The target is a ferredoxin from an unclassified Streptomyces, or possibly one domain of it: MSGRSAGLGTVDVLALLPLPALDGLSQERVRGAACIWCDTRLDTATAVDLGERRHRRLDGHYSTFPRACPACVREAAIRAIRDHPGMCEQCTDDASHCDVRAALEHLAREGR

The starting design is a 78-residue minibinder: NNITKKDIKKIKKYIDKIPEIEDKKEFYEFFKDNYKFFKKVYDNLDKLKEKGELSPSNVAYLKIQFELGEKLKKKYGQ

Here is the predicted structure of the unmutated complex.
Amino acid sequence: MSGRSAGLGTVDVLALLPLPALDGLSQERVRGAACIWCDTRLDTATAVDLGERRHRRLDGHYSTFPRACPACVREAAIRAIRDHPGMCEQCTDDASHCDVRAALEHLAREGR
Amino acid sequence: NNITKKDIKKIKKYIDKIPEIEDKKEFYEFFKDNYKFFKKVYDNLDKLKEKGELSPSNVAYLKIQFELGEKLKKKYGQ
């Protein structure tokens, strides 16, 4: 398959990064005012949007919109690369065409 | 009406500001004081998404914030 990726870019992969459980997190992390991983305060210049995350509660679902600093995104991407081959059919079939791996590698270098 | 580049910068400031607001009454005051802009953004969310000016996540976030403001208007509005 040549040309552009069929489905996933950096924004999509950011939304797939594993996050800490919400239980025990400060409200600042849950609201996206602080980095979900290191609790540093965020602003437009530093914040990386990790995408909408939907959660179940008694009456249905609610959403959180976690954010992170670039350093923690890089670290999360490195962890995800380590774990990725065993969980991805594209990598199993043909690693050279894995959109997820390529996006993770970009995030591991740039943090966004 | 059209969203300008200045409007995009203001939207990003709201995305940073709103998470800092801890309580619903404070959020409603911010929403009320800036209603026209919240409404302008809300009415243009689909266009902003299509043009790539806002991520799908930011679009969802701003939609939820506007709907929350409207709900709180019923509770706190006069």
């Amino acid at each position: 398959m040549s040309g552009r990726s069929a489905g996933l870019g950096t924004v999509d992969v950011l939304a797939l990064l594993p996050l800490p459980a919400l239980d025990g997190l400060s409200q600042e992390r849950v609201r996206g005012a602080a980095c979900i991983w290191c609790d540093t305060r965020l602003d437009t210049a530093t914040a990386v949007d990790l995408g909408e995350r939907r959660h179940r509660r008694l009456d249905g679902h609610y959403s959180t919109f976690p954010r992170a600093c670039p350093a923690c995104v890089r670290e999360a991407a490195i962890r995800a690369i380590r774990d990725h081959p065993g969980m991805c059919e594209q990598c199993t079939d043909d690693a050279s065409h894995c959109d997820v791996r390529a996006a993770l590698e970009h995030l591991a270098r740039e943090g966004r | 009406n059209n969203i300008t580049k200045k409007d995009i910068k203001k939207i990003k400031k709201y995305i940073d500001k709103i998470p800092e607001i801890e309580d619903k009454k404070e959020f409603y005051e911010f929403f009320k004081d800036n209603y026209k802009f919240f409404k302008k953004v809300y009415d243009n969310l689909d266009k902003l998404k299509e043009k790539g000016e806002l991520s799908p996540s930011n679009v969802a976030y701003l939609k939820i914030q506007f709907e929350l403001g409207e709900k709180l208007k019923k509770k706190y509005g006069q």

The binder meets the target in two main areas. Its first helix lies along target Arg31, Gly32, Ala33, Asp43 and Thr44 and reaches Arg67. Its third helix packs against target Phe65 and forms hydrogen bonds with Asp49 and Glu52.

All the structures and binding effects described here are computed predictions, and none has been measured. Each step makes one mutation in the working design, the best version so far, and is judged against it.

## Step 1: Ala60→Leu

Ala60, in the binder's third helix, packs against target Phe65. Swapping it for leucine sharply decreases predicted affinity. The variant has no reliable bound structure to inspect, but a plausible reading is that the helix sits too close to the target here to admit a larger side chain. Alanine stays.

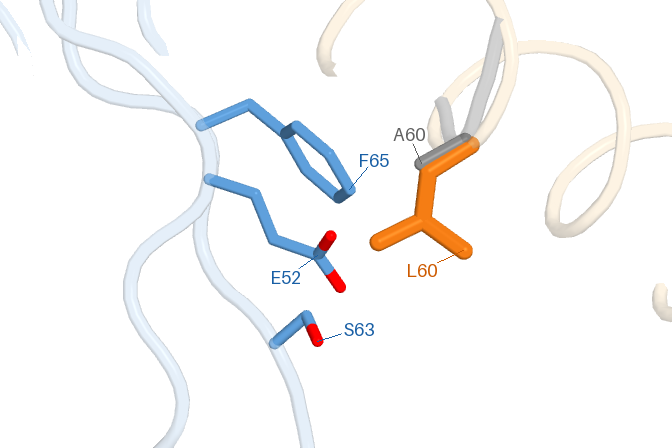
Ala60→Leu overlaid on the working design's pose near target Glu52, Ser63 and Phe65, with the old side chain gray, the new one orange and target residues blue. These views use one predicted model apiece and draw its polar contacts as dashes; a bond that most other predictions lack is treated as absent in the text.

## Step 2: Ser57→Gln

Binder Ser57, on the same helix, touches target Gly51 and hydrogen bonds to Asp49 and the backbone of Glu52. The glutamine version underperforms badly in silico, and its placement on the target is uncertain. Glutamine can also form hydrogen bonds, but its polar group probably reaches too far for partners that suit a short serine. The mutation is dropped.

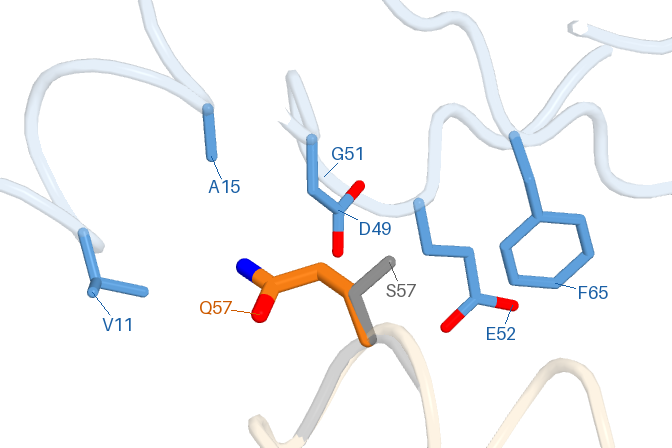
Ser57→Gln overlaid on the working design's pose, with target residues including Asp49, Gly51 and Glu52.

## Step 3: Tyr61→Phe

The ring of binder Tyr61 rests against target Phe65, and this mutation removes only its hydroxyl. Predicted affinity increases. Phe61 keeps the same packing partner, so no new contact explains the gain. The hydroxyl had no hydrogen bond to the target, and losing it may spare the cost of pulling a polar group away from water. Phe61 joins the working design.

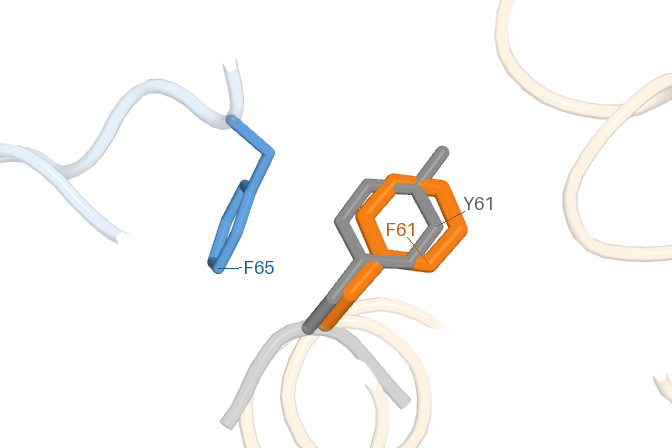
Tyr61→Phe beside target Phe65.

## Step 4: Asp16→Glu

In the binder's first helix, Asp16 packs against target Asp43 and Thr44, hydrogen bonds to both the side chain and backbone of Thr44, and forms a salt bridge with Arg67. Glutamate keeps the charge and adds a methylene. The result is a steep decrease in predicted affinity, with no dependable pose. This network likely needs the carboxylate at just the distance aspartate provides, and Asp16 is retained.

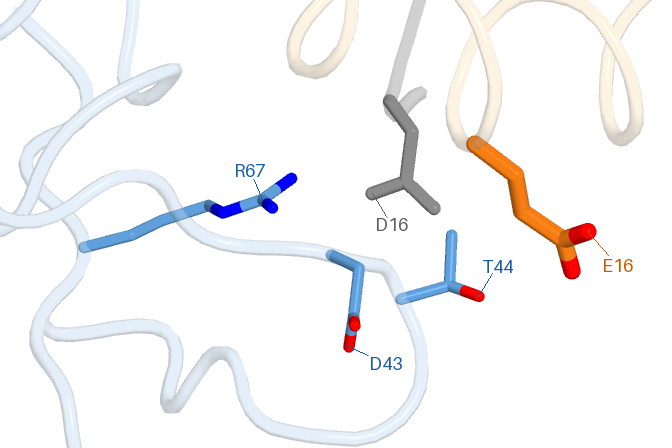
Asp16→Glu with target Asp43, Thr44 and Arg67.

## Step 5: Ala60→Gly

Here binder position 60 loses the methyl group that touches target Phe65. This variant falls far below the working design in silico and cannot be placed with confidence. Glycine offers less packing surface and tends to destabilize helices. Taken with the leucine result, that suggests a tight space that alanine fills well, so it stays.

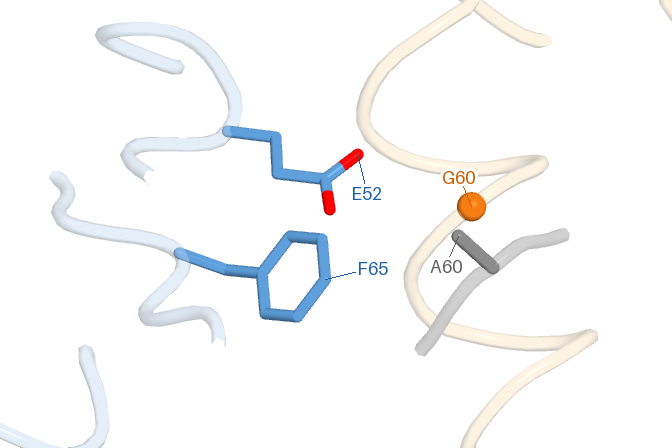
Ala60→Gly near target Glu52 and Phe65.

## Step 6: Glu22→Leu

Glu22, in the loop after the binder's first helix, only grazes target Arg31. In the starting structure it also lies near the like charge of target Glu28. With leucine in its place, predicted affinity increases substantially.

Leu22 packs against target Gln27 and Arg31, and binder Ile18 and Ile21 each gain a backbone hydrogen bond to Arg31. Although glutamine and arginine have polar tips, their carbon stems give leucine a good surface to lie on. That packing, along with relief from charge repulsion, probably lets the loop settle around Arg31. Leu22 is carried forward with Phe61.

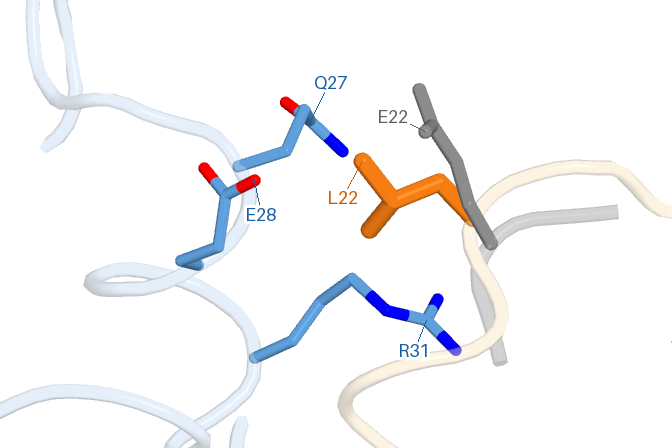
Glu22→Leu with target Gln27, Glu28 and Arg31.

## Step 7: Ile21→Tyr

Next door in the binder loop, Ile21 contacts target Arg31 through a backbone hydrogen bond. Tyrosine at this position underperforms by a wide margin in silico. The hydrogen bond survives, but Leu22 no longer packs against Arg31. The side chain at 21 may therefore help set the loop's shape, and the working design keeps isoleucine.

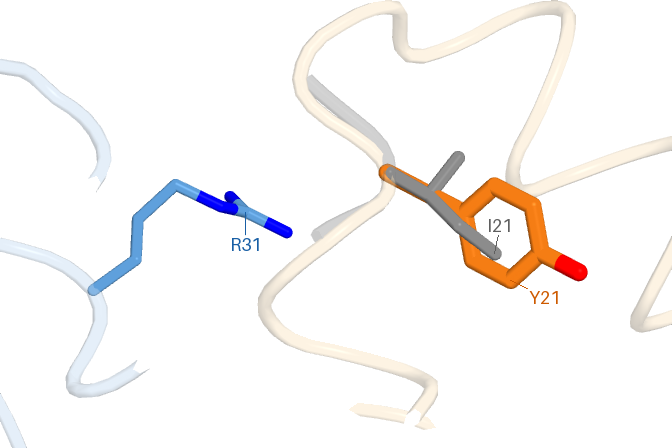
Ile21→Tyr near target Arg31.

## Step 8: Asn58→Leu

Binder Asn58, in the third helix, makes only glancing contact with target Asp49. Changing it to leucine leaves predicted affinity about the same. Leu58 is equally peripheral, and although neighboring Ser57 regains its starting contacts with target Gly51 and the Glu52 backbone, they bring no net benefit. This position seems to contribute little, and the mutation is not adopted.

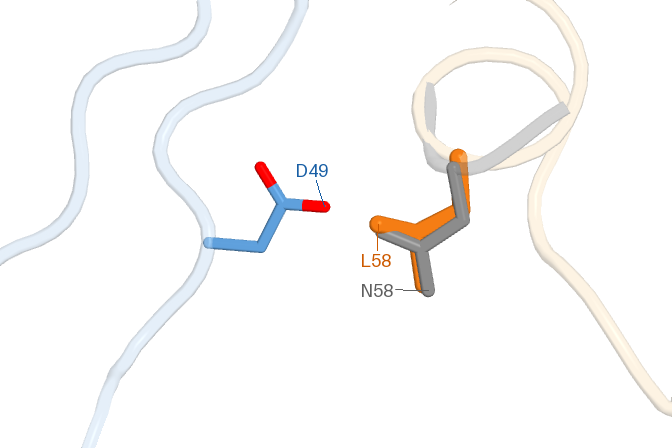
Asn58→Leu near target Asp49.

## Step 9: Ile15→Arg

Ile15 packs against target Thr44 from the binder's first helix. When arginine replaces it, predicted affinity decreases greatly and no convincing complex emerges. A long, charged side chain is probably a poor substitute for compact hydrophobic packing, and nearby target Arg67 could repel it. Ile15 remains.

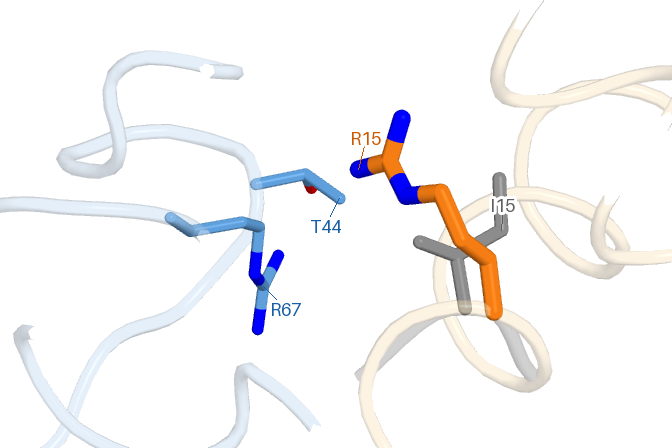
Ile15→Arg overlaid on the working design's pose beside target Thr44 and Arg67.

## Step 10: Ile21→Trp

Binder Ile21, whose backbone bonds to target Arg31, now becomes tryptophan. In silico, the variant heavily underperforms the working design. Its binding arrangement is unresolved, so the cause can only be guessed: as with tyrosine, the ring may not fit where isoleucine supports the loop. It is discarded.

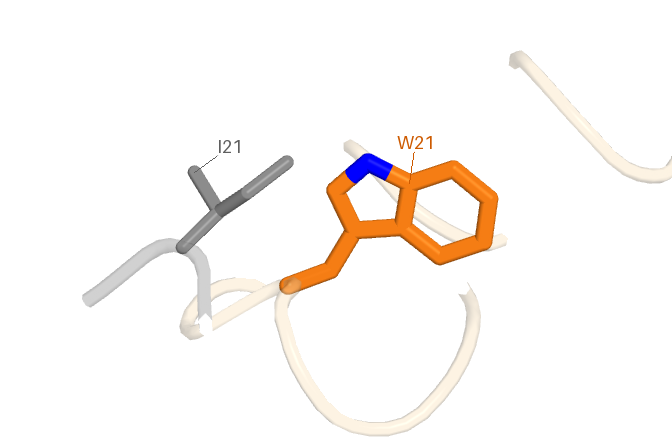
Ile21→Trp, with no target residue close enough to be drawn.

## Step 11: Ile64→Phe

Ile64 is another third-helix residue that packs against target Phe65. Phenylalanine here brings a large decrease in predicted affinity. The new ring touches both Ser63 and Phe65 on the target, but binder Ala60 loses its contact with Phe65. The extra bulk seems to disturb how the helix sits, so Ile64 is kept.

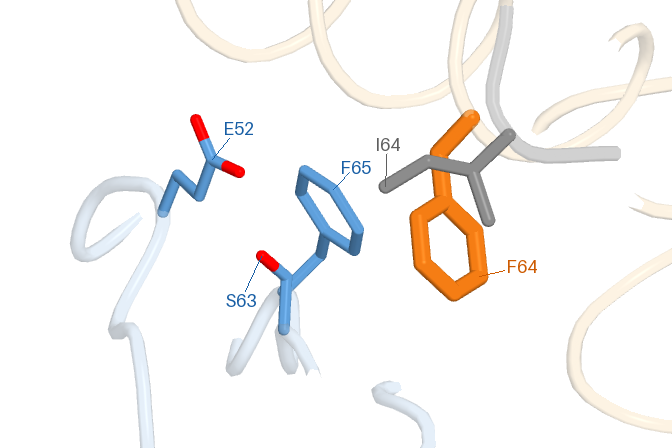
Ile64→Phe with target Glu52, Ser63 and Phe65.

## Step 12: Pro19→Val

Near the end of the binder's first helix, Pro19 packs against target Arg31 and Ala33 and makes a backbone hydrogen bond to Arg31. Valine underperforms it markedly in silico. Val19 preserves those contacts, while binder Ser55 gains a hydrogen bond to target Asp49 and Ser57 touches Gly51. However, Leu22 slips off target Gln27. Proline's rigid backbone may be what positions the following loop, and it stays.

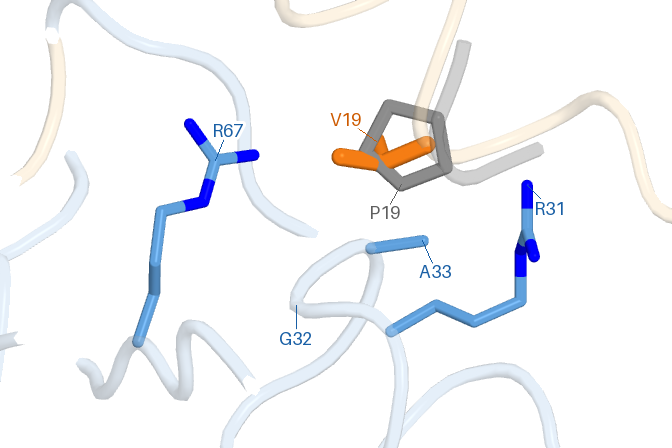
Pro19→Val with target Arg31, Gly32, Ala33 and Arg67.

## Step 13: Phe61→Tyr

This mutation returns the hydroxyl to the binder ring that packs against target Phe65, now with Leu22 present. Predicted affinity decreases. Tyr61 still contacts Phe65, and binder Ser57 picks up packing with target Gly51, so the contacts alone don't explain the decline. It does agree with step 3, suggesting that this spot prefers a wholly nonpolar ring. Phe61 is retained.

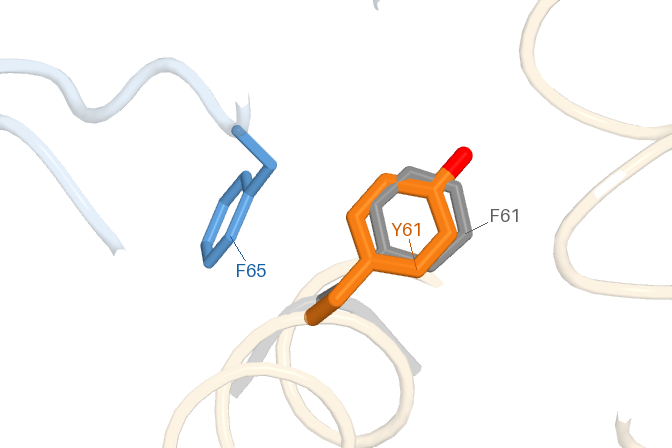
Phe61→Tyr beside target Phe65.

## Step 14: Ile64→Asn

Binder Ile64, against target Phe65, is exchanged for polar asparagine. The variant strongly underperforms in silico. Asn64 still touches Phe65, and binder Ser55 and Ser57 add contacts with target Asp49, but the distant Leu22 loses its packing against Arg31. Since phenylalanine also fared poorly, this position probably needs both the greasiness and the shape of isoleucine. The working design is unchanged.

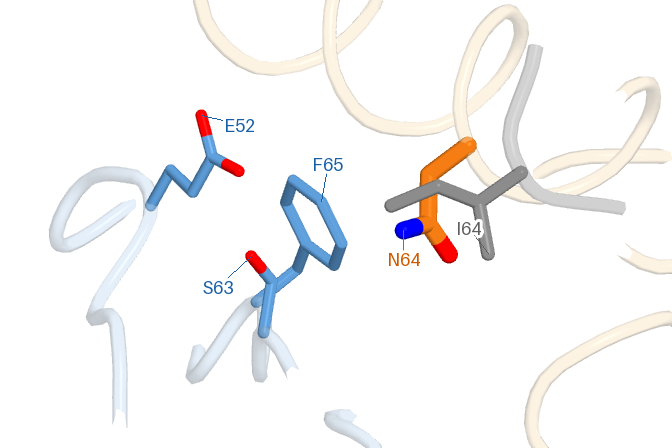
Ile64→Asn with target Glu52, Ser63 and Phe65.

## Step 15: Ile21→Val

Valine keeps the branching of binder Ile21 and trims one carbon from this residue, which touches target Arg31 through its backbone. Predicted affinity decreases sharply, and the complex is no longer modelled with confidence. Smaller and larger side chains have now both done badly. The target contacts don't show why, but isoleucine may fit closely within the binder and so brace the loop. It stays.

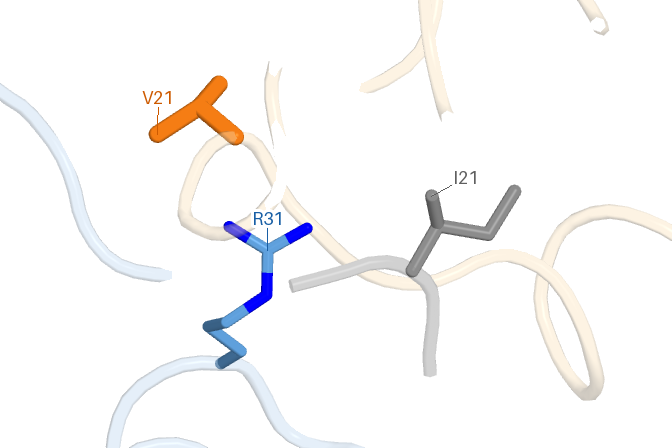
Ile21→Val overlaid on the working design's pose near target Arg31.

## Step 16: Glu20→Asp

Glu20, at the end of the binder's first helix, packs against target Ala33. Shortening it to aspartate gives a variant that underperforms severely in silico. Asp20 forms a salt bridge with target Arg41, but the Ala33 contact disappears and binder Ile15 loses its packing on Thr44. The new charge pair apparently cannot make up for a less well seated helix, so Glu20 is kept.

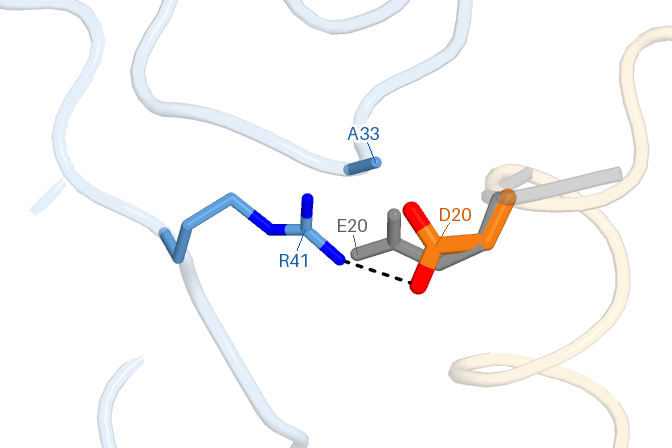
Glu20→Asp with target Ala33 and Arg41.

## The final design

The best design carries Tyr61→Phe and Glu22→Leu. It far outperforms the starting design in silico, and its interface is predicted with confidence.

Final sequence: NNITKKDIKKIKKYIDKIPEILDKKEFYEFFKDNYKFFKKVYDNLDKLKEKGELSPSNVAFLKIQFELGEKLKKKYGQ

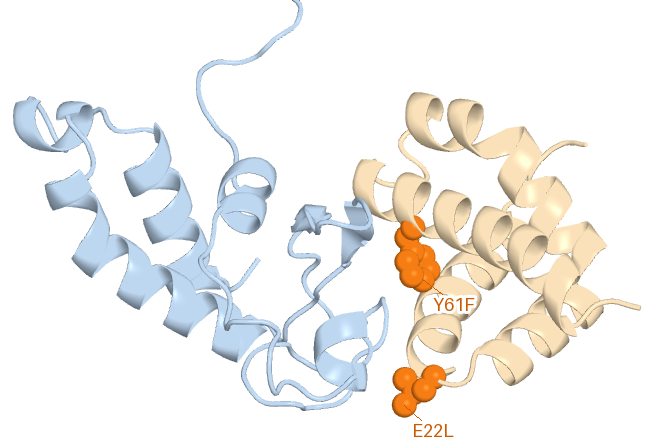
The final complex, with the target pale blue, the binder pale orange and the side chains that differ from the start shown as orange spheres.

## What this target wants

Around target Arg31, the predictions favor a binder that offers backbone hydrogen bonds, here from Ile18, Pro19 and Ile21, and a hydrophobic side chain at 22 to cover Gln27 and Arg31. An acid at 22, close to target Glu28, is best avoided. Proline at 19 and isoleucine at 21 are preferred, probably because they hold the loop in shape.

Along the first helix, the predictions favor aspartate at 16 for target Thr44 and Arg67, isoleucine at 15 packing on Thr44 alongside Lys12, and glutamate at 20 against Ala33. Length matters as well as charge, since exchanging aspartate and glutamate is costly at both 16 and 20.

At target Phe65, the favored surface is nonpolar and closely fitted: alanine at 60, phenylalanine at 61 and isoleucine at 64, with a short serine at 57 bonding to target Asp49. Position 58 accepts either asparagine or leucine. The predictions argue against extra bulk at 57, 60 or 64, glycine at 60, and polar groups at 61 or 64. They also give little reason to chase a new contact if it displaces packing elsewhere in the interface.